The target is a BTB domain-containing protein from the Meloidogyne incognita group.

Target sequence: MMNSMGRKYEDNEDRLRILKKSFIKMFEKETLADFVIKIDDETINTHRCVLAQNSEVFKRMLGQNMIEAKIGEIKIVDCSIDCFRAMLEFFYSGEIEINTFEKLGEDLYAIADKYEVVTLKEVCEQYMAMSIKFFAISFV

Starting minibinder sequence: MIDDKISKIIKLAFGIRDMMREFKENADDGDPETKELIAFLLAVAAALLEILEKLREERRKERRKKQ

Predicted starting complex, target first:
């Protein structure tokens, strides 16, 4: 373990873990949140920069200062709050939990397509391929 | 469009996955008709995965050309 290369990798992994935890905490604590997602009777506070960086639809909406950008909120009618929240969490963490994909994967793929989140679409494709391969192995 | 084709394949894959899960959960271990149906669904799923991988490779090649 203890050559300088091994310790350097451990230090980098710790730095990535700290950075990831900080982003997740920013979402959970709504630190400096400046945009509101409304779904049914519920709301999620989030960040314009995170939306725009991850979604070409939000990037255009916010960059062109459309009405949603001006008022700082958007009403979502095409998916459940659980599905949209899972996508938002992906924006901050880069991950979708396996149980979340098993339950919501089809809906996640649809919303990723609608909001043009290329990274999430590709993750869903990878998870689907893995899910089928796992089933095939476990069937026999 | 390649993306449209991939989307259709993914939708089919979700449907096949759901059917396989339902049959596995309800399968009697000795039921040959259920085993035969699951084996057929696995063959369809394997074909869908092969198509998906080819389409994803084509998408990657197209994205490199647009750089």
């Amino acid at each position: 373990m203890m050559n300088s290369m091994g310790r350097k990798y451990e230090d980098n992994e710790d730095r990535l873990r700290i950075l990831k935890k900080s982003f997740i905490k920013m979402f959970e604590k709504e630190t400096l949140a400046d945009f509101v997602i409304k779904i049914d009777d519920e709301t999620i506070n989030t960040h314009r920069c995170v939306l725009a960086q991850n979604s070409e639809v939000f990037k255009r909406m916010l960059g062109q200062n459309m009405i949603e950008a001006k008022i700082g909120e958007i009403k979502i009618v095409d998916c459940s709050i659980d599905c949209f929240r899972a996508m938002l969490e992906f924006f901050y963490s880069g991950e979708i939990e396996i149980n979340t994909f098993e339950k919501l994967g089809e809906d996640l793929y649809a919303i990723a397509d609608k909001y043009e989140v290329v990274t999430l679409k590709e993750v869903c494709e990878q998870y689907m391929a893995m899910s089928i391969k796992f089933f095939a192995i476990s069937f026999v | 469009m390649i993306d449209d084709k991939i989307s259709k394949i993914i939708k089919l894959a979700f449907g096949i996955r759901d059917m396989m899960r339902e049959f596995k959960e309800n399968a009697d271990d000795g039921d040959p008709e259920t085993k035969e149906l699951i084996a057929f669904l696995l063959a369809v799923a394997a074909a869908l995965l092969e198509i998906l991988e080819k389409l994803r490779e084509e998408r990657r090649k197209e994205r490199r050309k647009k750089q």

Every structure and binding effect described here is computed, not measured.

With the binder mutations Ile6 to Tyr and Leu49 to Phe, is binding to the target tightened or loosened?

Greatly loosened, the prediction says. In the starting design, Ile6 on the first helix rests against target Glu125, and Leu49 on the second meets target Ala129, Ile132 and Lys133. The variant cannot be placed reliably on the target. One or both rings may be too bulky, and the starting sequence remains the working design.

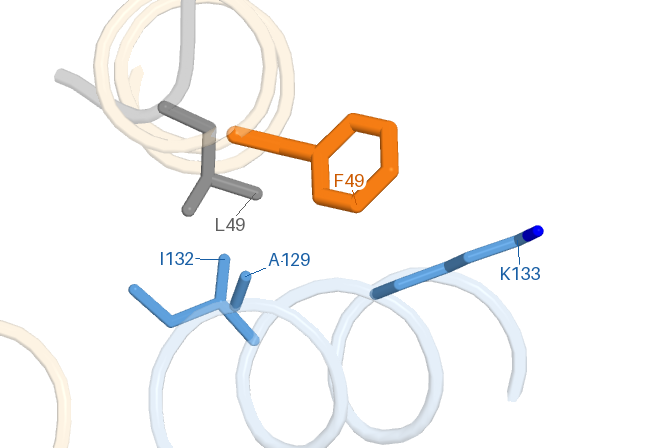
Leu49 to Phe, with the old side chain gray, the new one orange, and target Ala129, Ile132 and Lys133 blue. The close-ups each come from a single predicted structure, whose polar contacts are dashed; only those that persist from model to model count as bonds in the text.

Quick sanity check on Lys35 to Tyr with Ala45 to Leu: gain, loss, or wash?

A predicted loss. Binder position 35 only grazes target Phe139 with either side chain, and position 45 lies against target Ile132 as alanine or leucine. The larger residues find no new partners, but the contacts do not explain the decline.

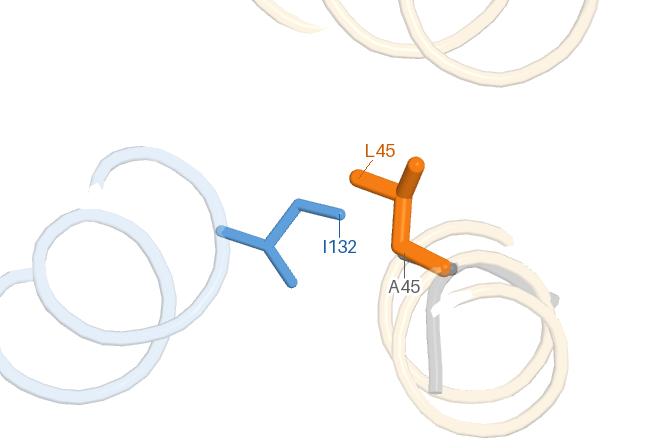
Ala45 to Leu beside target Ile132.

If the Ala13 to Asp variant were made, would it lose grip on the target?

Yes, its grip is expected to loosen. The binder's Ala13 sits against target Met128, and with aspartate there is no dependable binding arrangement. A carboxylate probably pays too much to shed its water beside a greasy methionine.

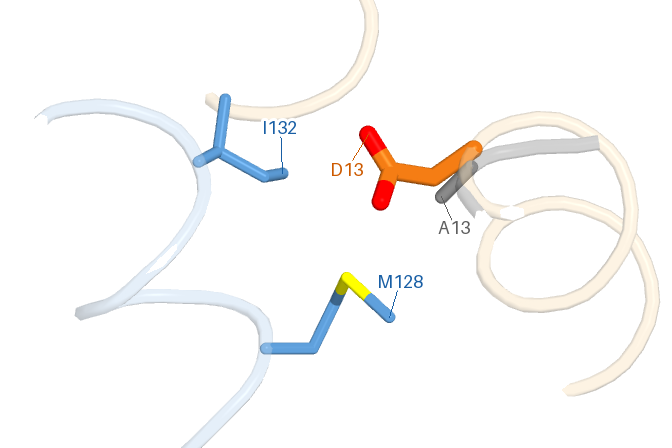
Ala13 to Asp near target Met128 and Ile132.

Would you kindly tell me whether Ser7 to Asp is a gain or a loss for binding?

Seemingly a gain, as modelled. Serine hardly reaches target Tyr109, whereas aspartate lies against it, forms a hydrogen bond with it and makes a salt bridge to target Lys121. These additions apparently outweigh the like charge of target Asp113 nearby. Asp7 joins the working design.

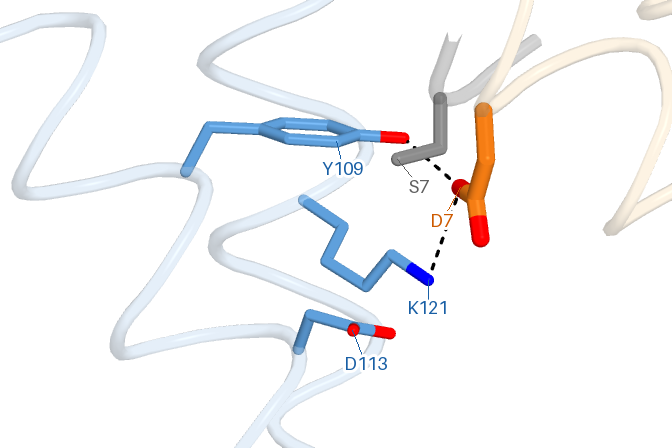
Ser7 to Asp with target Tyr109, Asp113 and Lys121.

What do Ala13 to Val, Phe14 to Trp, Asp18 to Asn and Arg59 to Asn together do to binding?

They are predicted to impair it severely. Val13 adds contact with target Ile132, and Asn18 removes a negative charge near target Glu106, both plausible benefits. However, Trp14 reaches target Cys124 while giving up Phe101 and Tyr109, and Asn59 loses the salt bridges to target Glu122 and Glu125. The binder's Arg63 also parts from target Glu122. The losses seem to dominate, though no one mutation can be blamed.

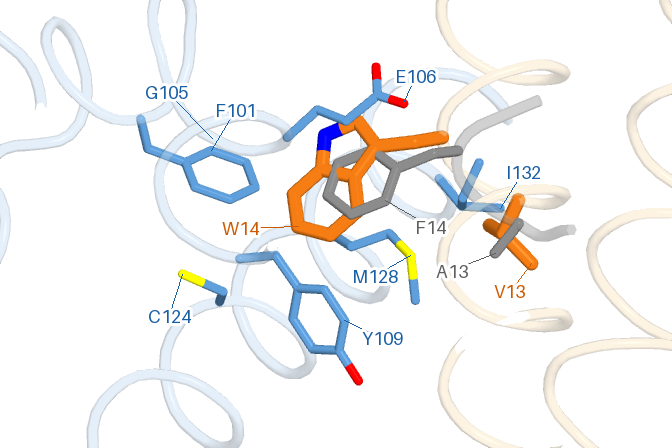
Phe14 to Trp and Ala13 to Val among target Phe101, Tyr109, Cys124, Met128 and Ile132.

With Phe14 to Asn alone, is binding tightened or loosened?

Sharply loosened, by the look of the prediction. The binder's Phe14 nestles among target Phe101, Gly105, Glu106, Tyr109 and Met128, and the asparagine variant has no convincing bound position. A small polar amide probably cannot replace a ring covering so much nonpolar surface.

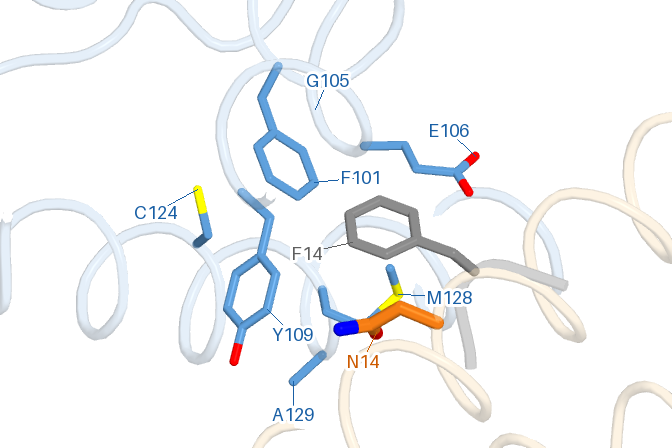
Phe14 to Asn, overlaid on the working design's pose, with target Phe101, Tyr109 and Met128.

A quick check on Arg21 to Lys with Leu52 to Asp: gain, loss, or wash?

A large computed loss. Lys21 keeps the salt bridge to target Glu102 but leaves target Phe135, and Asp52 loses leucine's faint contact with target Glu125. Farther off, the binder's Asp7 loses its packing with target Tyr109 and its bridge to Lys121. An acid placed near target Glu125 may be repelled, although this pair does not isolate that effect.

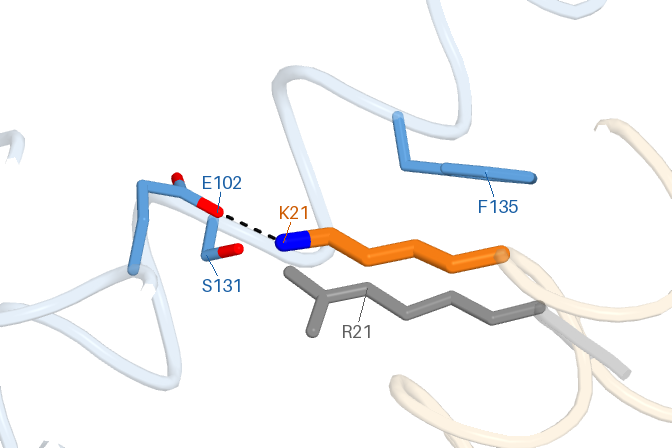
Arg21 to Lys with target Glu102, Ser131 and Phe135.

Would an Arg59 to Lys variant lose grip on the target?

Yes, its modelled grip loosens. The binder's Arg59 lies against target Glu122 and forms salt bridges with both Glu122 and Glu125, while lysine merely brushes Glu122. Since the charge is unchanged, the difference probably lies in arginine's reach and its broad guanidinium group, which can engage two acids at once.

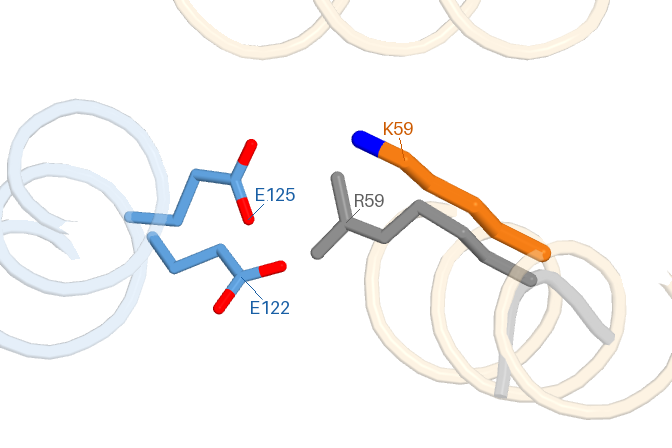
Arg59 to Lys beside target Glu122 and Glu125.

In your view, is combining Asp7 to Tyr, Phe14 to Asn, Arg17 to Val and Leu42 to Arg a gain or a loss?

A heavy loss, going by the prediction. Tyr7 still touches target Tyr109 but lacks aspartate's hydrogen bond and salt bridge, and Asn14 scarcely reaches the target. Val17 meets target Ile132 and Phe135 but forfeits polar links to Glu102 and Ser131. New interactions, including a hydrogen bond from Arg42 to the backbone of target Ala136, do not compensate. Asn14 is very damaging alone, so it likely contributes.

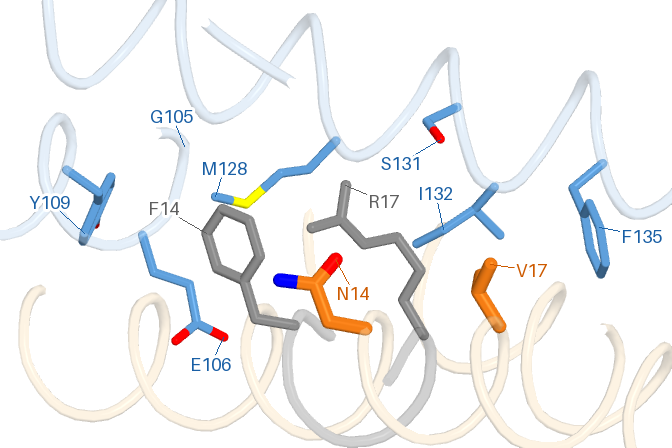
Phe14 to Asn and Arg17 to Val with target Glu106, Met128, Ile132 and Phe135.

Can you explain what Phe14 to Gln does to binding?

It badly impairs predicted binding. Where phenylalanine spans the hollow bordered by target Phe101, Tyr109 and Met128, glutamine leaves the binder without a trustworthy placement. Being one carbon longer than asparagine brings no rescue, which suggests the site needs a nonpolar face as well as reach.

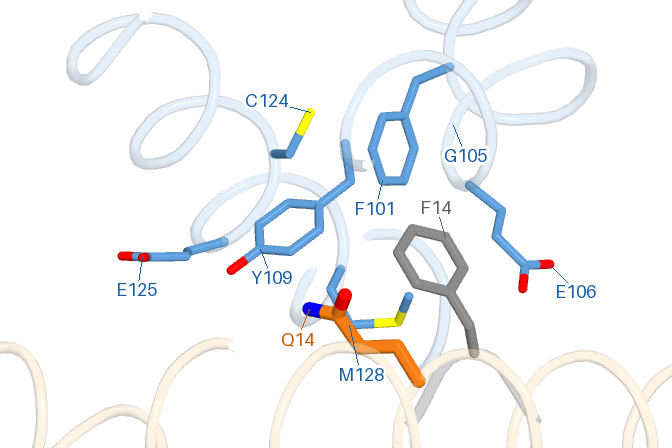
Phe14 to Gln, superimposed on the working design's pose, with target Phe101, Tyr109 and Met128.

Does Leu49 to Val tighten or loosen binding to the target?

It tightens it, according to the model. Both side chains touch target Ala129 and Ile132, so the smaller valine preserves this hydrophobic contact. Meanwhile the binder's Asp7 loses its packing with target Tyr109 and its bridge to Lys121, leaving the gain unexplained by the contacts. Val49 is carried into the working design.

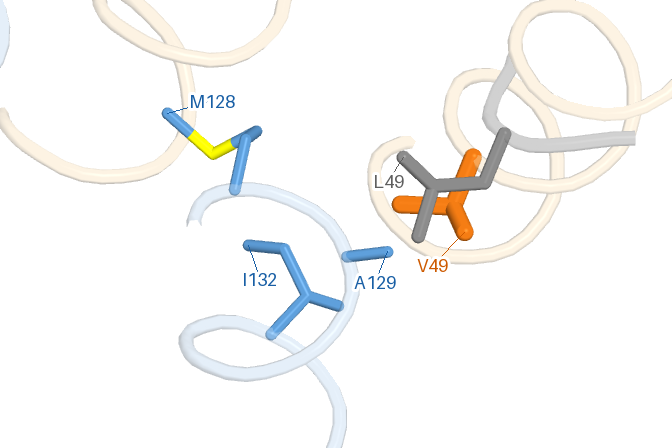
Leu49 to Val near target Met128, Ala129 and Ile132.

Ile6 to Met, Arg17 to Glu, Ile38 to Val and Leu42 to Gln: gain, loss, or wash?

A steep predicted loss. Met6 stays against target Glu125, but Glu17 reverses a charge facing target Glu102, and the salt bridges to that residue from binder positions 17 and 21 both vanish. Val38 no longer reaches target Phe135 and Phe139, while Gln42 trades contact with target Ala136 for a hydrogen bond to the Phe135 backbone. Charge mismatch and thinner hydrophobic cover may both matter.

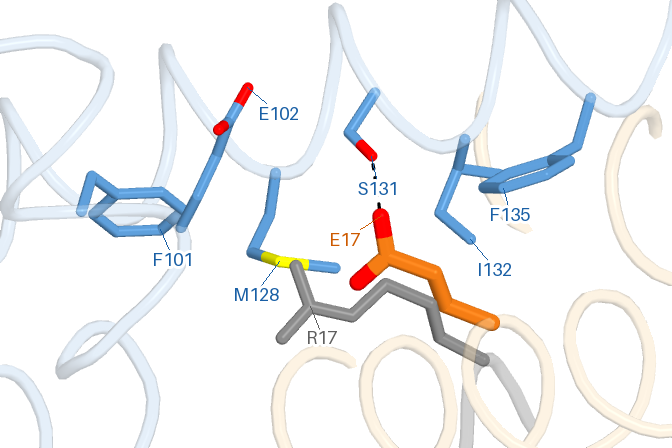
Arg17 to Glu with target Glu102, Ser131, Ile132 and Phe135.

If a variant carried Phe14 to Lys, Ala39 to Phe, Val49 to Thr and Leu52 to Asn, would it lose grip?

Yes, a far looser grip is expected. In the working design, Phe14 fills its hollow, Ala39 skims target Phe139, Val49 meets target Ala129 and Ile132, and Leu52 leans on target Glu125. No reliable complex emerges for the variant. Given the other replacements of Phe14, a charge there is a likely culprit, though the other three mutations may share the blame.

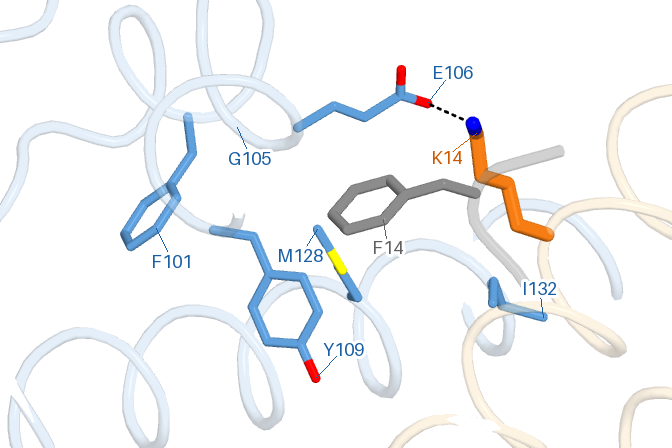
Phe14 to Lys among target Phe101, Glu106, Tyr109 and Met128.

Would you call Phe14 to Trp with Val49 to Ser a gain or a loss for binding?

Seemingly a major loss, as computed. Tryptophan keeps target Gly105, Glu106 and Met128 but again misses Phe101 and Tyr109, so a larger ring may not seat as phenylalanine does. Ser49 retains only a light touch on target Ala129 and Ile132. A few contacts gained elsewhere do not make up the difference, and either mutation could be responsible.

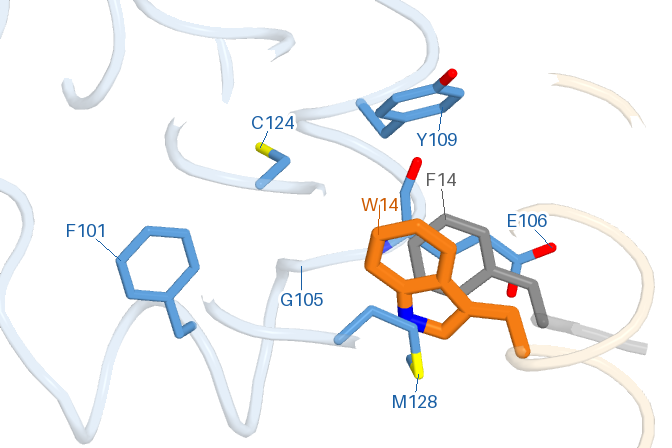
Phe14 to Trp with target Phe101, Gly105, Glu106, Tyr109 and Met128.

What does Ile6 to Gln, paired with Lys24 to Arg, do to binding?

The pair strongly impairs modelled binding. Beforehand, Ile6 lies along target Glu125 and Lys24 just grazes target Phe135 and Ser138. Afterward, the binder's position is too uncertain to read contacts from. Isoleucine may suit the nonpolar stem of that glutamate better than tyrosine or glutamine does, but neither replacement is tested alone.

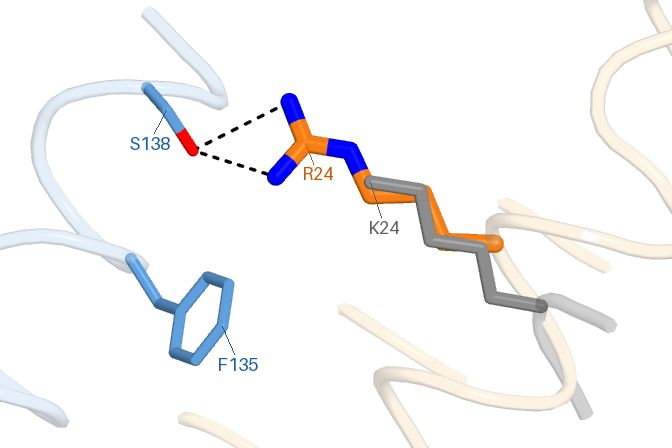
Lys24 to Arg beside target Phe135 and Ser138.

With Lys11 to Tyr and Arg17 to Tyr, is binding tightened or loosened?

Tightened, by the look of the model. Lys11 hardly meets target Tyr109, whereas Tyr11 rests against both it and target Glu106. Tyr17 replaces arginine's salt bridge to target Glu102 with a hydrogen bond and lies across target Glu102, Met128, Ser131 and Phe135. The binder's Asp7 also regains its packing with target Tyr109 and its bridge to Lys121. Broad rings with polar tips seem to suit this mixed surface, and both enter the working design.

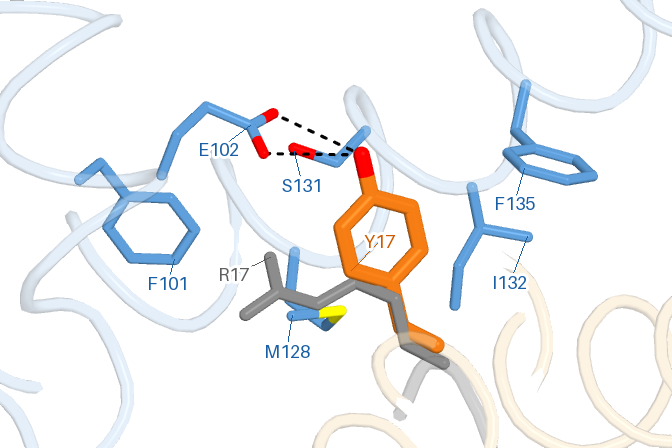
Arg17 to Tyr with target Glu102, Met128, Ser131 and Phe135.

Quick check on Ala13 to Leu, Arg21 to Lys, Asp29 to Pro and Ala46 to Leu: gain, loss, or wash?

A predicted gain. Leu13 keeps target Met128 and adds Ile132, while Leu46 settles against target Ile132 and Ala136 where alanine made little contact. Lys21 retains the bridge to target Glu102 but not the contact with Phe135, and Pro29 sits in a binder loop with no lasting target contact. Fuller hydrophobic packing around target Ile132 is a plausible cause, though none of the four is isolated. All pass into the working design.

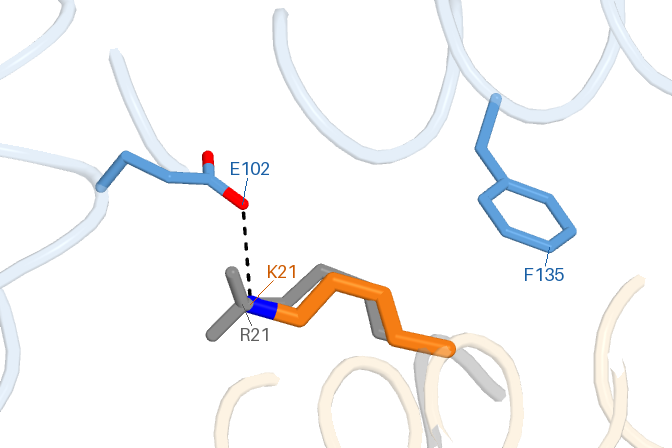
Arg21 to Lys beside target Glu102 and Phe135.

Would the binder lose grip with Ile10 to Tyr, Tyr17 to Ile, Val49 to Glu and Arg56 to Ile?

Yes, its computed grip loosens greatly. Tyr10 reaches more of the target and forms a hydrogen bond to the backbone of target Gly105. But Ile17 gives up target Glu102, Ser131 and Phe135, Ile56 loses the salt bridge to target Glu125, and Glu49 sets a charge against nonpolar target Ala129 and Ile132. The bridge from binder Lys21 to target Glu102 goes too. These costs presumably exceed anything Tyr10 offers.

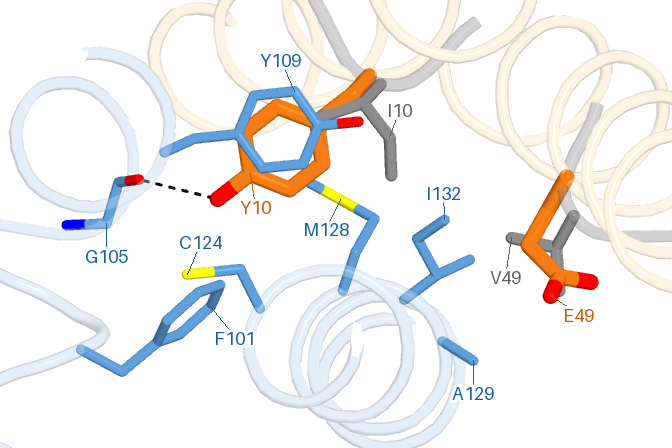
Ile10 to Tyr and Val49 to Glu with target Gly105, Tyr109, Met128, Ala129 and Ile132.

Could you tell me whether Tyr11 to Glu, Leu13 to Met, Lys21 to Arg and Glu36 to Lys add up to a gain or a loss?

Seemingly a loss, in the prediction. Glu11 abandons tyrosine's contacts with target Glu106 and Tyr109, and the binder's Ile10 slips off target Met128. Met13 adds target Ala129, Arg21 adds a hydrogen bond to the backbone of target Glu102, and binder position 36 has no steady partner either way. Swapping a ring for an acid near target Glu106 may be the main cost. The working design stands.

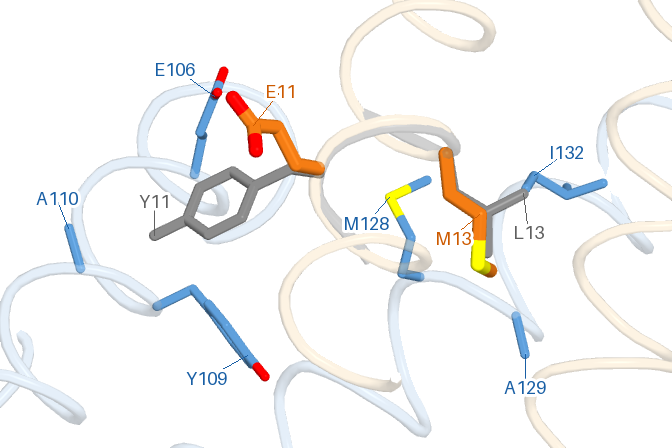
Leu13 to Met and Tyr11 to Glu with target Glu106, Tyr109, Met128, Ala129 and Ile132.

Which design comes out best overall?

It is the one combining Ser7 to Asp, Lys11 to Tyr, Ala13 to Leu, Arg17 to Tyr, Arg21 to Lys, Asp29 to Pro, Ala46 to Leu and Leu49 to Val. It is predicted to bind far better than the starting design, and its interface is modelled with confidence.

Final sequence: MIDDKIDKIIYLLFGIYDMMKEFKENADPGDPETKELIAFLLAVALALVEILEKLREERRKERRKKQ

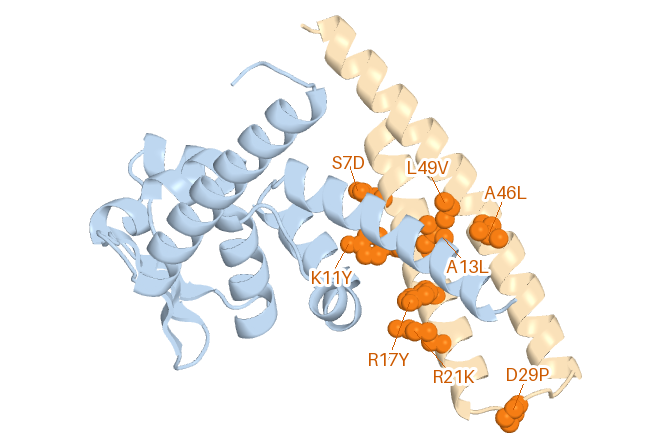
The final complex, with the target pale blue, the binder pale orange and side chains that differ from the start as orange spheres.

What does this target want from a binder?

The predictions most clearly favor phenylalanine at binder position 14, seated among target Phe101, Gly105, Glu106, Tyr109 and Met128. They also favor nonpolar cover along target Met128, Ala129, Ile132, Phe135, Ala136 and Phe139, supplied by the binder's Ile10, Leu13, Met20, Ile38, Leu42, Ala45, Leu46 and Val49. Size needs judging site by site: leucines at 13 and 46 belong to an improved variant, yet valine beats leucine at 49.

Around that core, the favored binder has aspartate at 7 for target Tyr109 and Lys121, and tyrosines at 11 and 17, supported as a pair. Positive side chains meet the target's acids: binder position 21 faces target Glu102, and binder arginines 56, 59 and 63 face target Glu122 and Glu125, with arginine preferred over lysine at 59.

Single mutations argue against polar amides at binder position 14 and aspartate at 13. Combined variants suggest, less firmly, that predicted binding is also best served by keeping Ile6 and avoiding tryptophan or lysine at 14, polar or aromatic residues at 49, and acids at 11, 17 or 52, where they would face the target's own glutamates.